Interviewer: The starting design is an antibody Fv: VH: EVQLQQSGAELVRPGASVKLSCTASGFTSNIYYIHWVKQRPEQGLEWIGRIFLAIGTTRYAPKFQDKATITADTSSNTAYLQLSSLTSEDTAVYYCTRSENVIPTELDYWGQGTTLTVSS VL: DIQMTQTTSSLSASLGDRVTISCRASQDVGNFLNWYQQKPDGTVKLLIYYTDNLESGVPSRFSGSGSGTDYSLTISNLEQEDIATYFCQQGSYRSSTFGGGTKLEIK
Its target is an RNA-binding protein from Bacteroidota, possibly one domain of it: MGAMSITDALKQVMESSGWKQRIHEIRLRRDWETIVGKTIARYTSELSLRSGRLTLGTSVAPLKQELHFAKDTIKANINEYYKETVVVEVIIR

This is the structural model for those sequences.
């Protein structure tokens, strides 16, 4: 029969309400300096994570250029840190 | 205590190859780069290249592209610098140093340096 | 490639002096400019990162300033332990380059 356990029902509600995405973003904000280093973290003006899309912004133009070159490295570092796929795409603003 | 420990001094003949090592201890993750830097007597510092320890991807200064090979053993947290076809121009002190930013900007820990002498 | 130039290769000063060491980049480095101290025994350590941030454990008599292509390191109230060679450096994803160094001696 297709009856769902209470644990399974809670998990489905959390996923459908975006709680998993919110947990990932909260964790990423907490760990940001550790992942990217103190200097990059200091000059990060925008950081958000939506459905695996990481938006990373800075008002420092030379840093923005460097971040564009490092998109794949940024993704790899975050996913390696968590040992899971958290980020699938990096958007630099 | 966090430190980078380098292998001992080397005396080698021209035309040979050498492999220098740099072992990291006291770090809590492998999310960082190890860089190699050359300093000839009475001269400045030259960046050779780097390796991202967790994944093993490398990048080299163009001048060292055909001279240097950087590798790592993640199980021992050790990076290596191999120099080939040695000449007197390779006589120098070689430093390993770390950067932990995802864009490798500042170099926050330095090894003690390894002296390489290339002499006939 | 970005070139880093320290036009003063050697500098003599007296204890207690204020000294300024200059560094010029061949292009705008966006304040990603760091300073290092190399003692006579070869020991190297980071002093200042991102133009003006003091690394932990570095005396407050060291300070950094600059923007764009022009940067400087200032040592106020010079002490005997400050005998060293000072290097500026820019680090980026593609490369890292150092200035030629400025050797500081006490006269």
């Amino acid at each position: 029969m297709g009856a769902m356990s209470i644990t399974d029902a809670l998990k489905q509600v959390m996923e459908s309400s975006g709680w998993k995405q919110r947990i990932h973003e909260i964790r990423l904000r907490r760990d940001w300096e550790t992942i990217v280093g103190k200097t990059i973290a200091r000059y990060t003006s925008e950081l958000s994570l939506r459905s695996g899309r990481l938006t990373l912004g800075t008002s420092v133009a030379p840093l923005k250029q460097e971040l564009h070159f490092a998109k794949d490295t940024i993704k790899a570092n975050i996913n390696e840190y968590y040992k899971e796929t958290v980020v699938v795409e990096v958007i630099i603003r | 205590e966090v430190q980078l420990q380098q292998s001992g001094a080397e005396l080698v003949r021209p035309g040979a190859s050498v492999k220098l090592s740099c072992t990291a201890s006291g770090f809590t993750s492998n999310i960082y780069y190890i860089h190699w830097v050359k300093q000839r007597p009475e001269q400045g510092l030259e960046w050779i290249g780097r390796i991202f320890l967790a994944i093993g991807t490398t990048r080299y200064a163009p001048k060292f592209q055909d001279k240097a090979t950087i590798t790592a053993d993640t199980s021992s947290n050790t990076a290596y610098l191999q120099l080939s076809s040695l000449t007197s121009e390779d006589t120098a002190v070689y430093y390993c140093t770390r950067s932990e930013n995802v864009i490798p900007t500042e170099l926050d820990y330095w090894g003690q340096g390894t002296t390489l002498t290339v002499s006939s | 490639d970005i070139q880093m130039t320290q036009t003063t290769s050697s500098l003599s000063a007296s204890l207690g002096d204020r000294v300024t060491i200059s560094c010029r980049a061949s292009q705008d480095v966006g304040n990603f400019l760091n300073w290092y101290q190399q003692k006579p025994d070869g020991t190297v350590k980071l002093l200042i990162y991102y133009t003006d941030n003091l690394e932990s454990g570095v005396p407050s008599r060291f300070s950094g300033s600059g923007s764009g292509t022009d940067y400087s390191l200032t040592i106020s109230n010079l002490e005997q332990e400050d005998i060293a060679t000072y290097f500026c450096q820019q680090g980026s994803y593609r490369s890292s380059t150092f200035g030629g160094g400025t050797k500081l001696e006490i006269k």
How do they fit together?

Designer: Every structure and binding change here is computed, not measured. Numbering is sequential along each chain; antibody residues are marked heavy or light, and the rest are the target's. CDR-H3 sits centrally, with heavy I103 against I40, E66 and L67. CDR-H1 and CDR-H2 meet the helix carrying N77 and E80, while the light chain covers K38 to Y43 and L63 to T73.

Interviewer: What does heavy A54Q + light Y93V do?

Designer: Computed binding is about unchanged. Heavy Q54 adds a hydrogen bond to E80, but light V93, in CDR-L3, loses the tyrosine's bond and packing with T73. These may cancel. The starting design remains the template, our best so far.

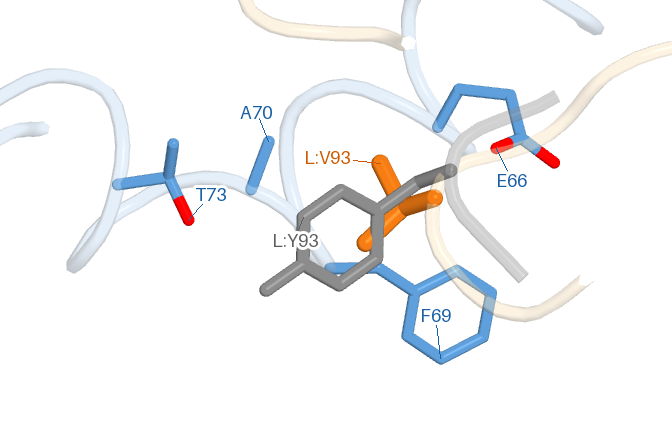
Light Y93V beside E66, F69, A70 and T73, with the old side chain gray, the new orange and target residues blue. Throughout, dashed lines are the polar contacts of just the one model drawn; the description keeps to bonds found in a majority of the models.

Interviewer: And heavy I103K + light S92Y?

Designer: It ranks far worse, with no reliable docked structure. Lysine plausibly pays for burying a charge near I40 and L67, though tyrosine could also crowd E66, which light S92 only grazes.

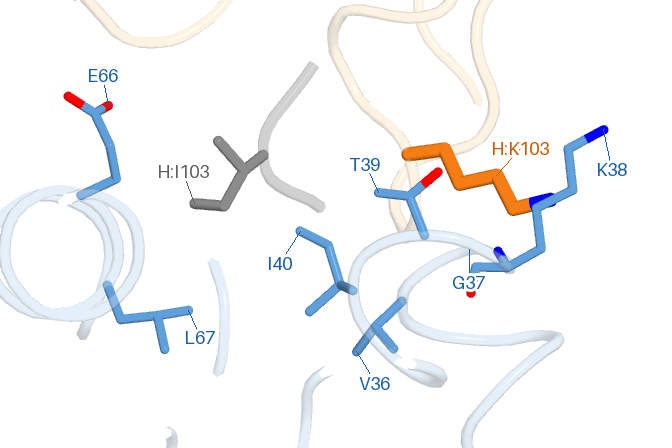
Heavy I103K laid onto the template's pose, near V36 through I40, E66 and L67.

Interviewer: How about heavy Y33R + light G30F?

Designer: It ranks about level. Heavy R33 only brushes T73 and N77. Light F30 rests on P62, which glycine hardly reaches, but packing on T73 and N77 is lost elsewhere. The template stays.

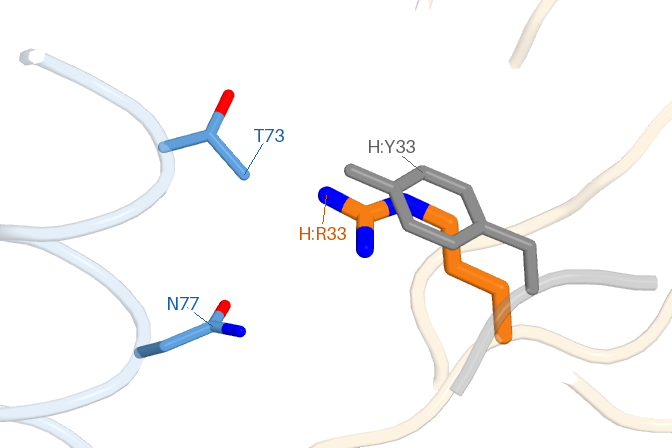
Heavy Y33R with T73 and N77.

Interviewer: Within CDR-H3, heavy N101R + heavy V102L?

Designer: Predicted affinity is lower. In the template, heavy N101 bonds to the K38 backbone, and heavy V102 pairs backbones with V36. Larger residues may not fit so close, but the new pose is too uncertain to tell.

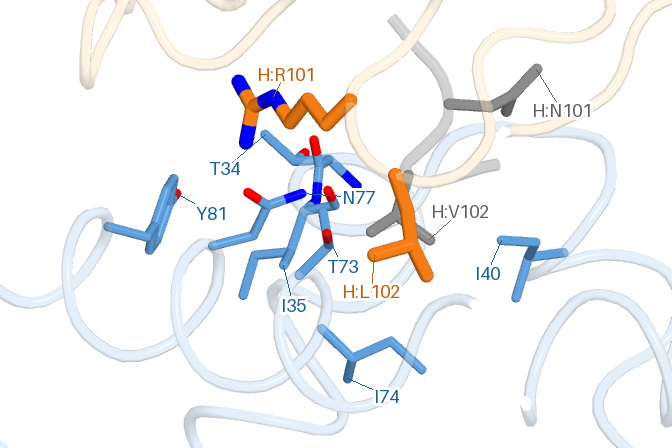
Heavy N101R + heavy V102L near I35, I40, I74 and N77.

Interviewer: What about heavy N101D + heavy T105P?

Designer: It underperforms in silico, again without a dependable pose. Aspartate lacks asparagine's side-chain hydrogen-bond donor, and proline constrains the loop where heavy T105 skims T39. Either could be responsible.

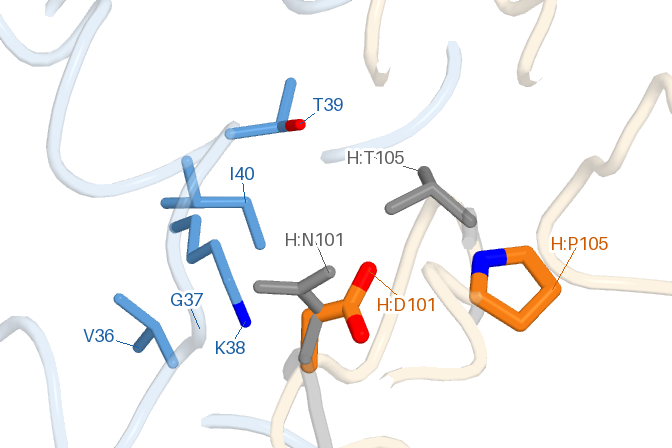
Heavy N101D + heavy T105P beside V36 through I40.

Interviewer: And heavy E100D + light E55F?

Designer: Computed binding holds steady, so the template stays. Light E55's salt bridge to K38 disappears, while heavy D100 and heavy E106 each form one. That lysine seems able to change acidic partners.

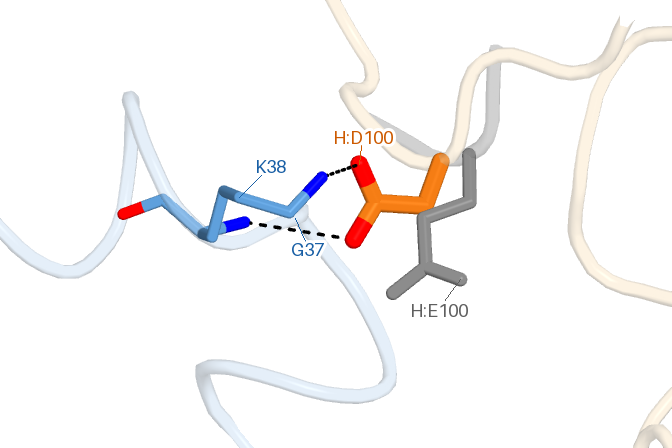
Heavy E100D with G37 and K38.

Interviewer: What happens with heavy I31V + heavy F52Q?

Designer: It is predicted to bind far more tightly and becomes the template. Heavy Q52 hydrogen-bonds to N77, where phenylalanine merely packs, and heavy Y33 bonds to N77 too. Heavy V31 reaches N77 and Y81 as well as E80, although heavy V102 loses packing. Satisfying N77's amide may explain the gain, but neither mutation is tested alone.

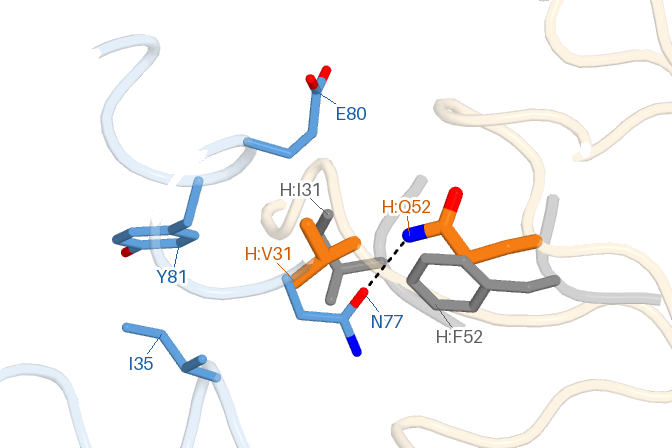
Heavy I31V + heavy F52Q with I35, N77, E80 and Y81.

Interviewer: From there, heavy E100L + heavy I103V?

Designer: It ranks better, and both carry forward. Heavy L100 lies on G37 as glutamate does, without the charge. Heavy V103 keeps E66 but gives up I40, L67 and A70, while heavy N101 gains I40 and heavy E106 bonds to T39's backbone. Perhaps the loop settles more comfortably.

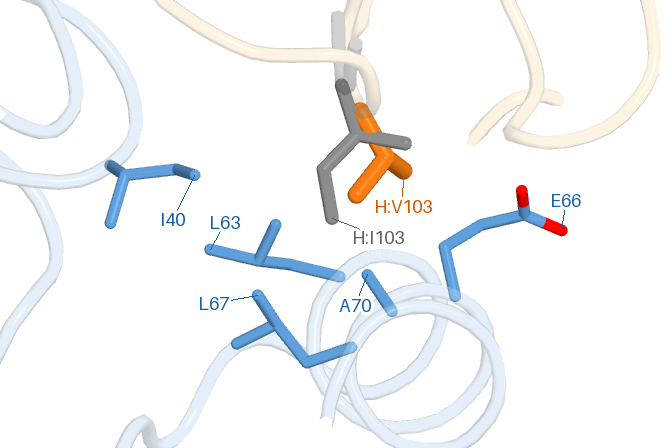
Heavy I103V among I40, L63, E66, L67 and A70.

Interviewer: How does light Y49A + light S56T fare?

Designer: Predicted affinity is similar, and neither is kept. Alanine removes a framework ring from K38, while light T56, like serine, scarcely meets that lysine. The ring appears dispensable here.

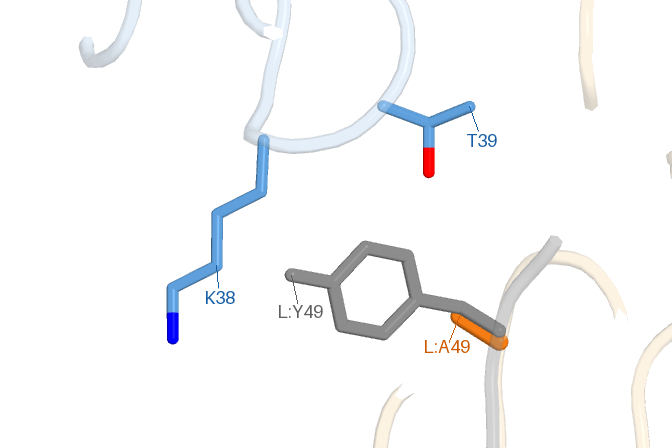
Light Y49A with K38 and T39.

Interviewer: And heavy V103I + light F32Y?

Designer: Computed binding goes down sharply. The restored isoleucine still packs only on E66. In CDR-L1, light F32 covers T39, V60, P62 and L63, whereas tyrosine keeps just L63. Heavy Y33 also loses its N77 bond. Added bulk at either site may shift the whole Fv.

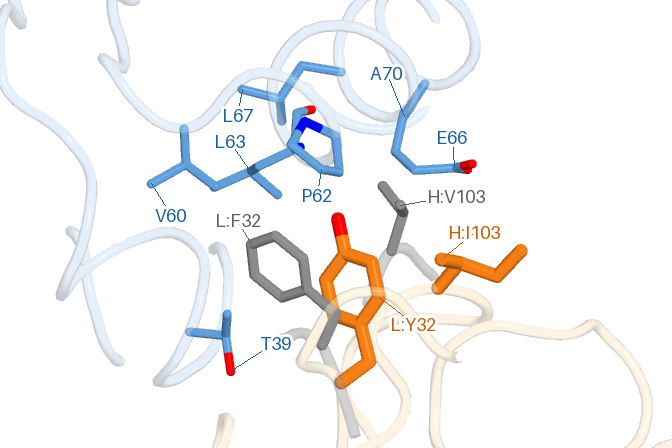
Light F32Y + heavy V103I near T39, V60, P62, L63 and E66.

Interviewer: What of heavy Y33K + light Y50R?

Designer: It is predicted to bind far more weakly, and no trustworthy pose emerges. One replaced tyrosine bonds to N77; the other, in CDR-L2, lies against T39 and Y43. Arginine there might be repelled by K38 and R42.

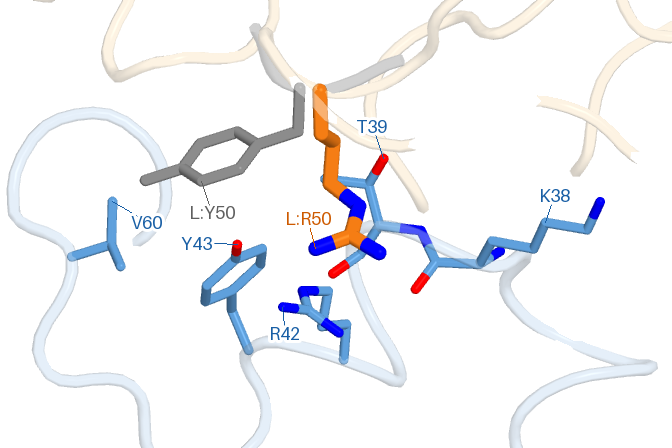
Light Y50R laid onto the template's pose, near K38, T39, R42, Y43 and V60.

Interviewer: In CDR-H1, heavy S29D + heavy Y33F?

Designer: That ranks worse. Heavy F33 trades the N77 hydrogen bond for packing on T73. Heavy D29 touches Y81 just as serine does, but its charge may be unwelcome near E80.

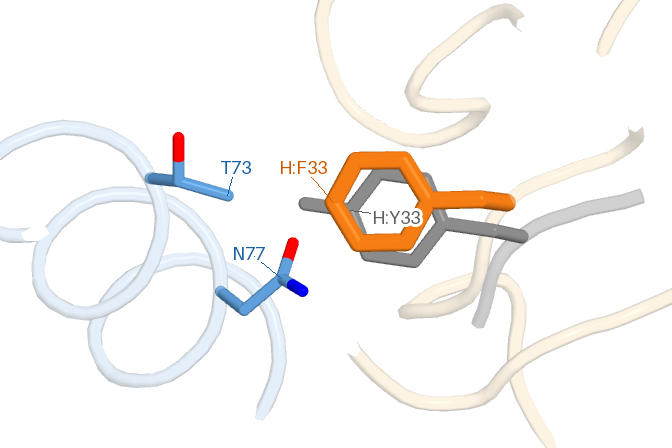
Heavy Y33F with T73 and N77.

Interviewer: And heavy V31S + heavy P104F?

Designer: Predicted affinity is lower. Heavy S31 keeps Y81 but loses N77 and E80, suggesting serine is too small or polar there. Heavy F104 sits on T39 like proline, finding no new partner for its bulk.

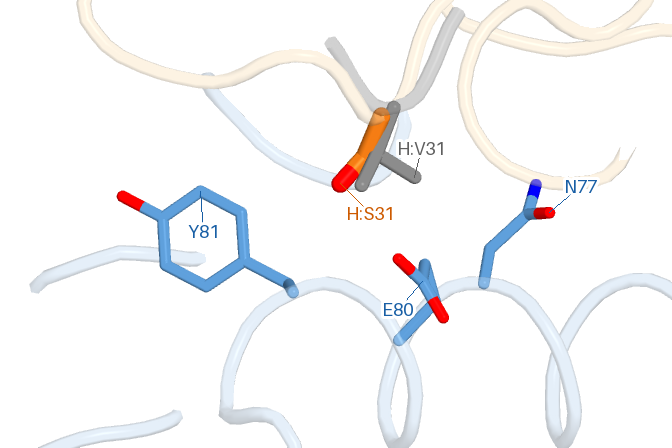
Heavy V31S with N77, E80 and Y81.

Interviewer: What about heavy Y33F + heavy P104N?

Designer: It outperforms the template in silico and replaces it. Heavy N104 keeps proline's contact with T39 and adds a hydrogen bond. Heavy F33 again exchanges N77 for T73, while heavy V31's backbone bonds to N77 and heavy Q52 to T73's backbone. Since heavy Y33F also appears in a design that ranks worse, its partner mutation seems to matter.

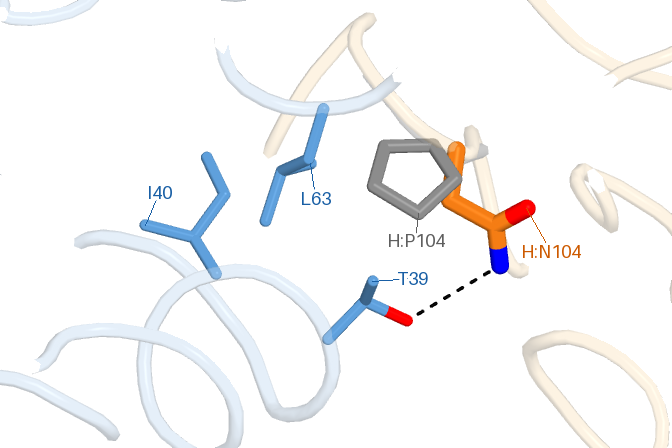
Heavy P104N with T39, I40 and L63.

Interviewer: And heavy F33I + light R94D?

Designer: Computed binding goes down. Heavy F33's contact with T73 and light R94's with F69 vanish, and heavy Q52 leaves T73 too. Both replacements may simply be too short to reach.

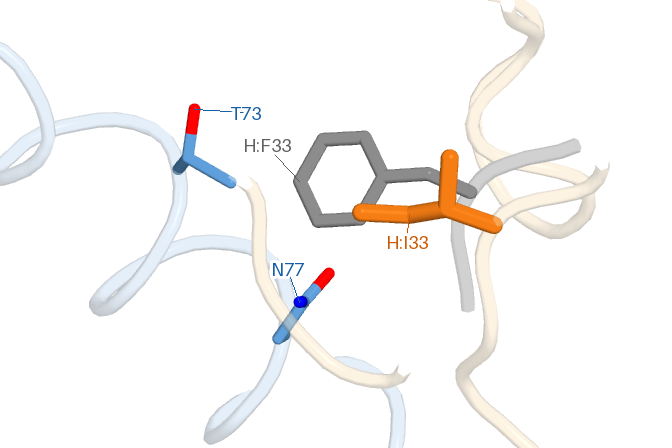
Heavy F33I with T73 and N77.

Interviewer: Which design ranks best overall?

Designer: The one with heavy I31V + Y33F + F52Q + E100L + I103V + P104N and an unchanged light chain. It ranks far better than the start, with a confidently modelled interface: VH: EVQLQQSGAELVRPGASVKLSCTASGFTSNVYFIHWVKQRPEQGLEWIGRIQLAIGTTRYAPKFQDKATITADTSSNTAYLQLSSLTSEDTAVYYCTRSLNVVNTELDYWGQGTTLTVSS VL: DIQMTQTTSSLSASLGDRVTISCRASQDVGNFLNWYQQKPDGTVKLLIYYTDNLESGVPSRFSGSGSGTDYSLTISNLEQEDIATYFCQQGSYRSSTFGGGTKLEIK

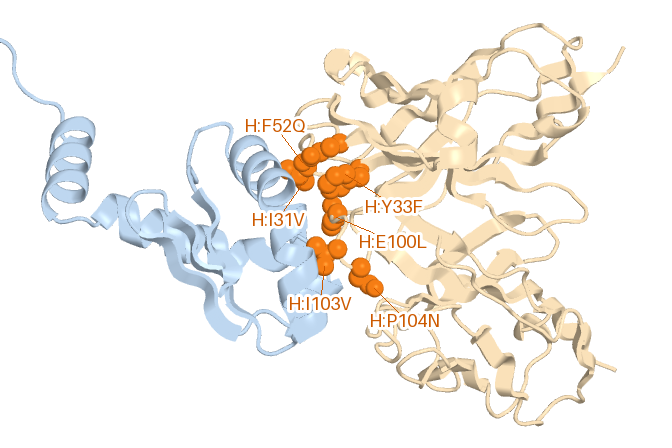
The final complex, target pale blue and binder pale orange, with side chains that differ from the start as orange spheres.

Interviewer: So what does this target want from a binder?

Designer: The mutations come in pairs, so individual preferences are inferred. Along T73 to Y81, the predictions favor compact valine at heavy 31, an aromatic ring at heavy 33 and a hydrogen-bonding amide at heavy 52. In CDR-H3, they favor leucine at heavy 100, a small hydrophobe at heavy 103 facing I40 and L67, and asparagines at heavy 101 and 104 for V36's backbone and T39. They also favor keeping light F32 on P62 and L63, light Y50 on Y43, light R94 on F69, and an acid near K38. They disfavor positive charge at heavy 101, heavy 103 or light 50, extra bulk at the tip of CDR-H3, and aspartate at heavy 29, heavy 101 or light 94.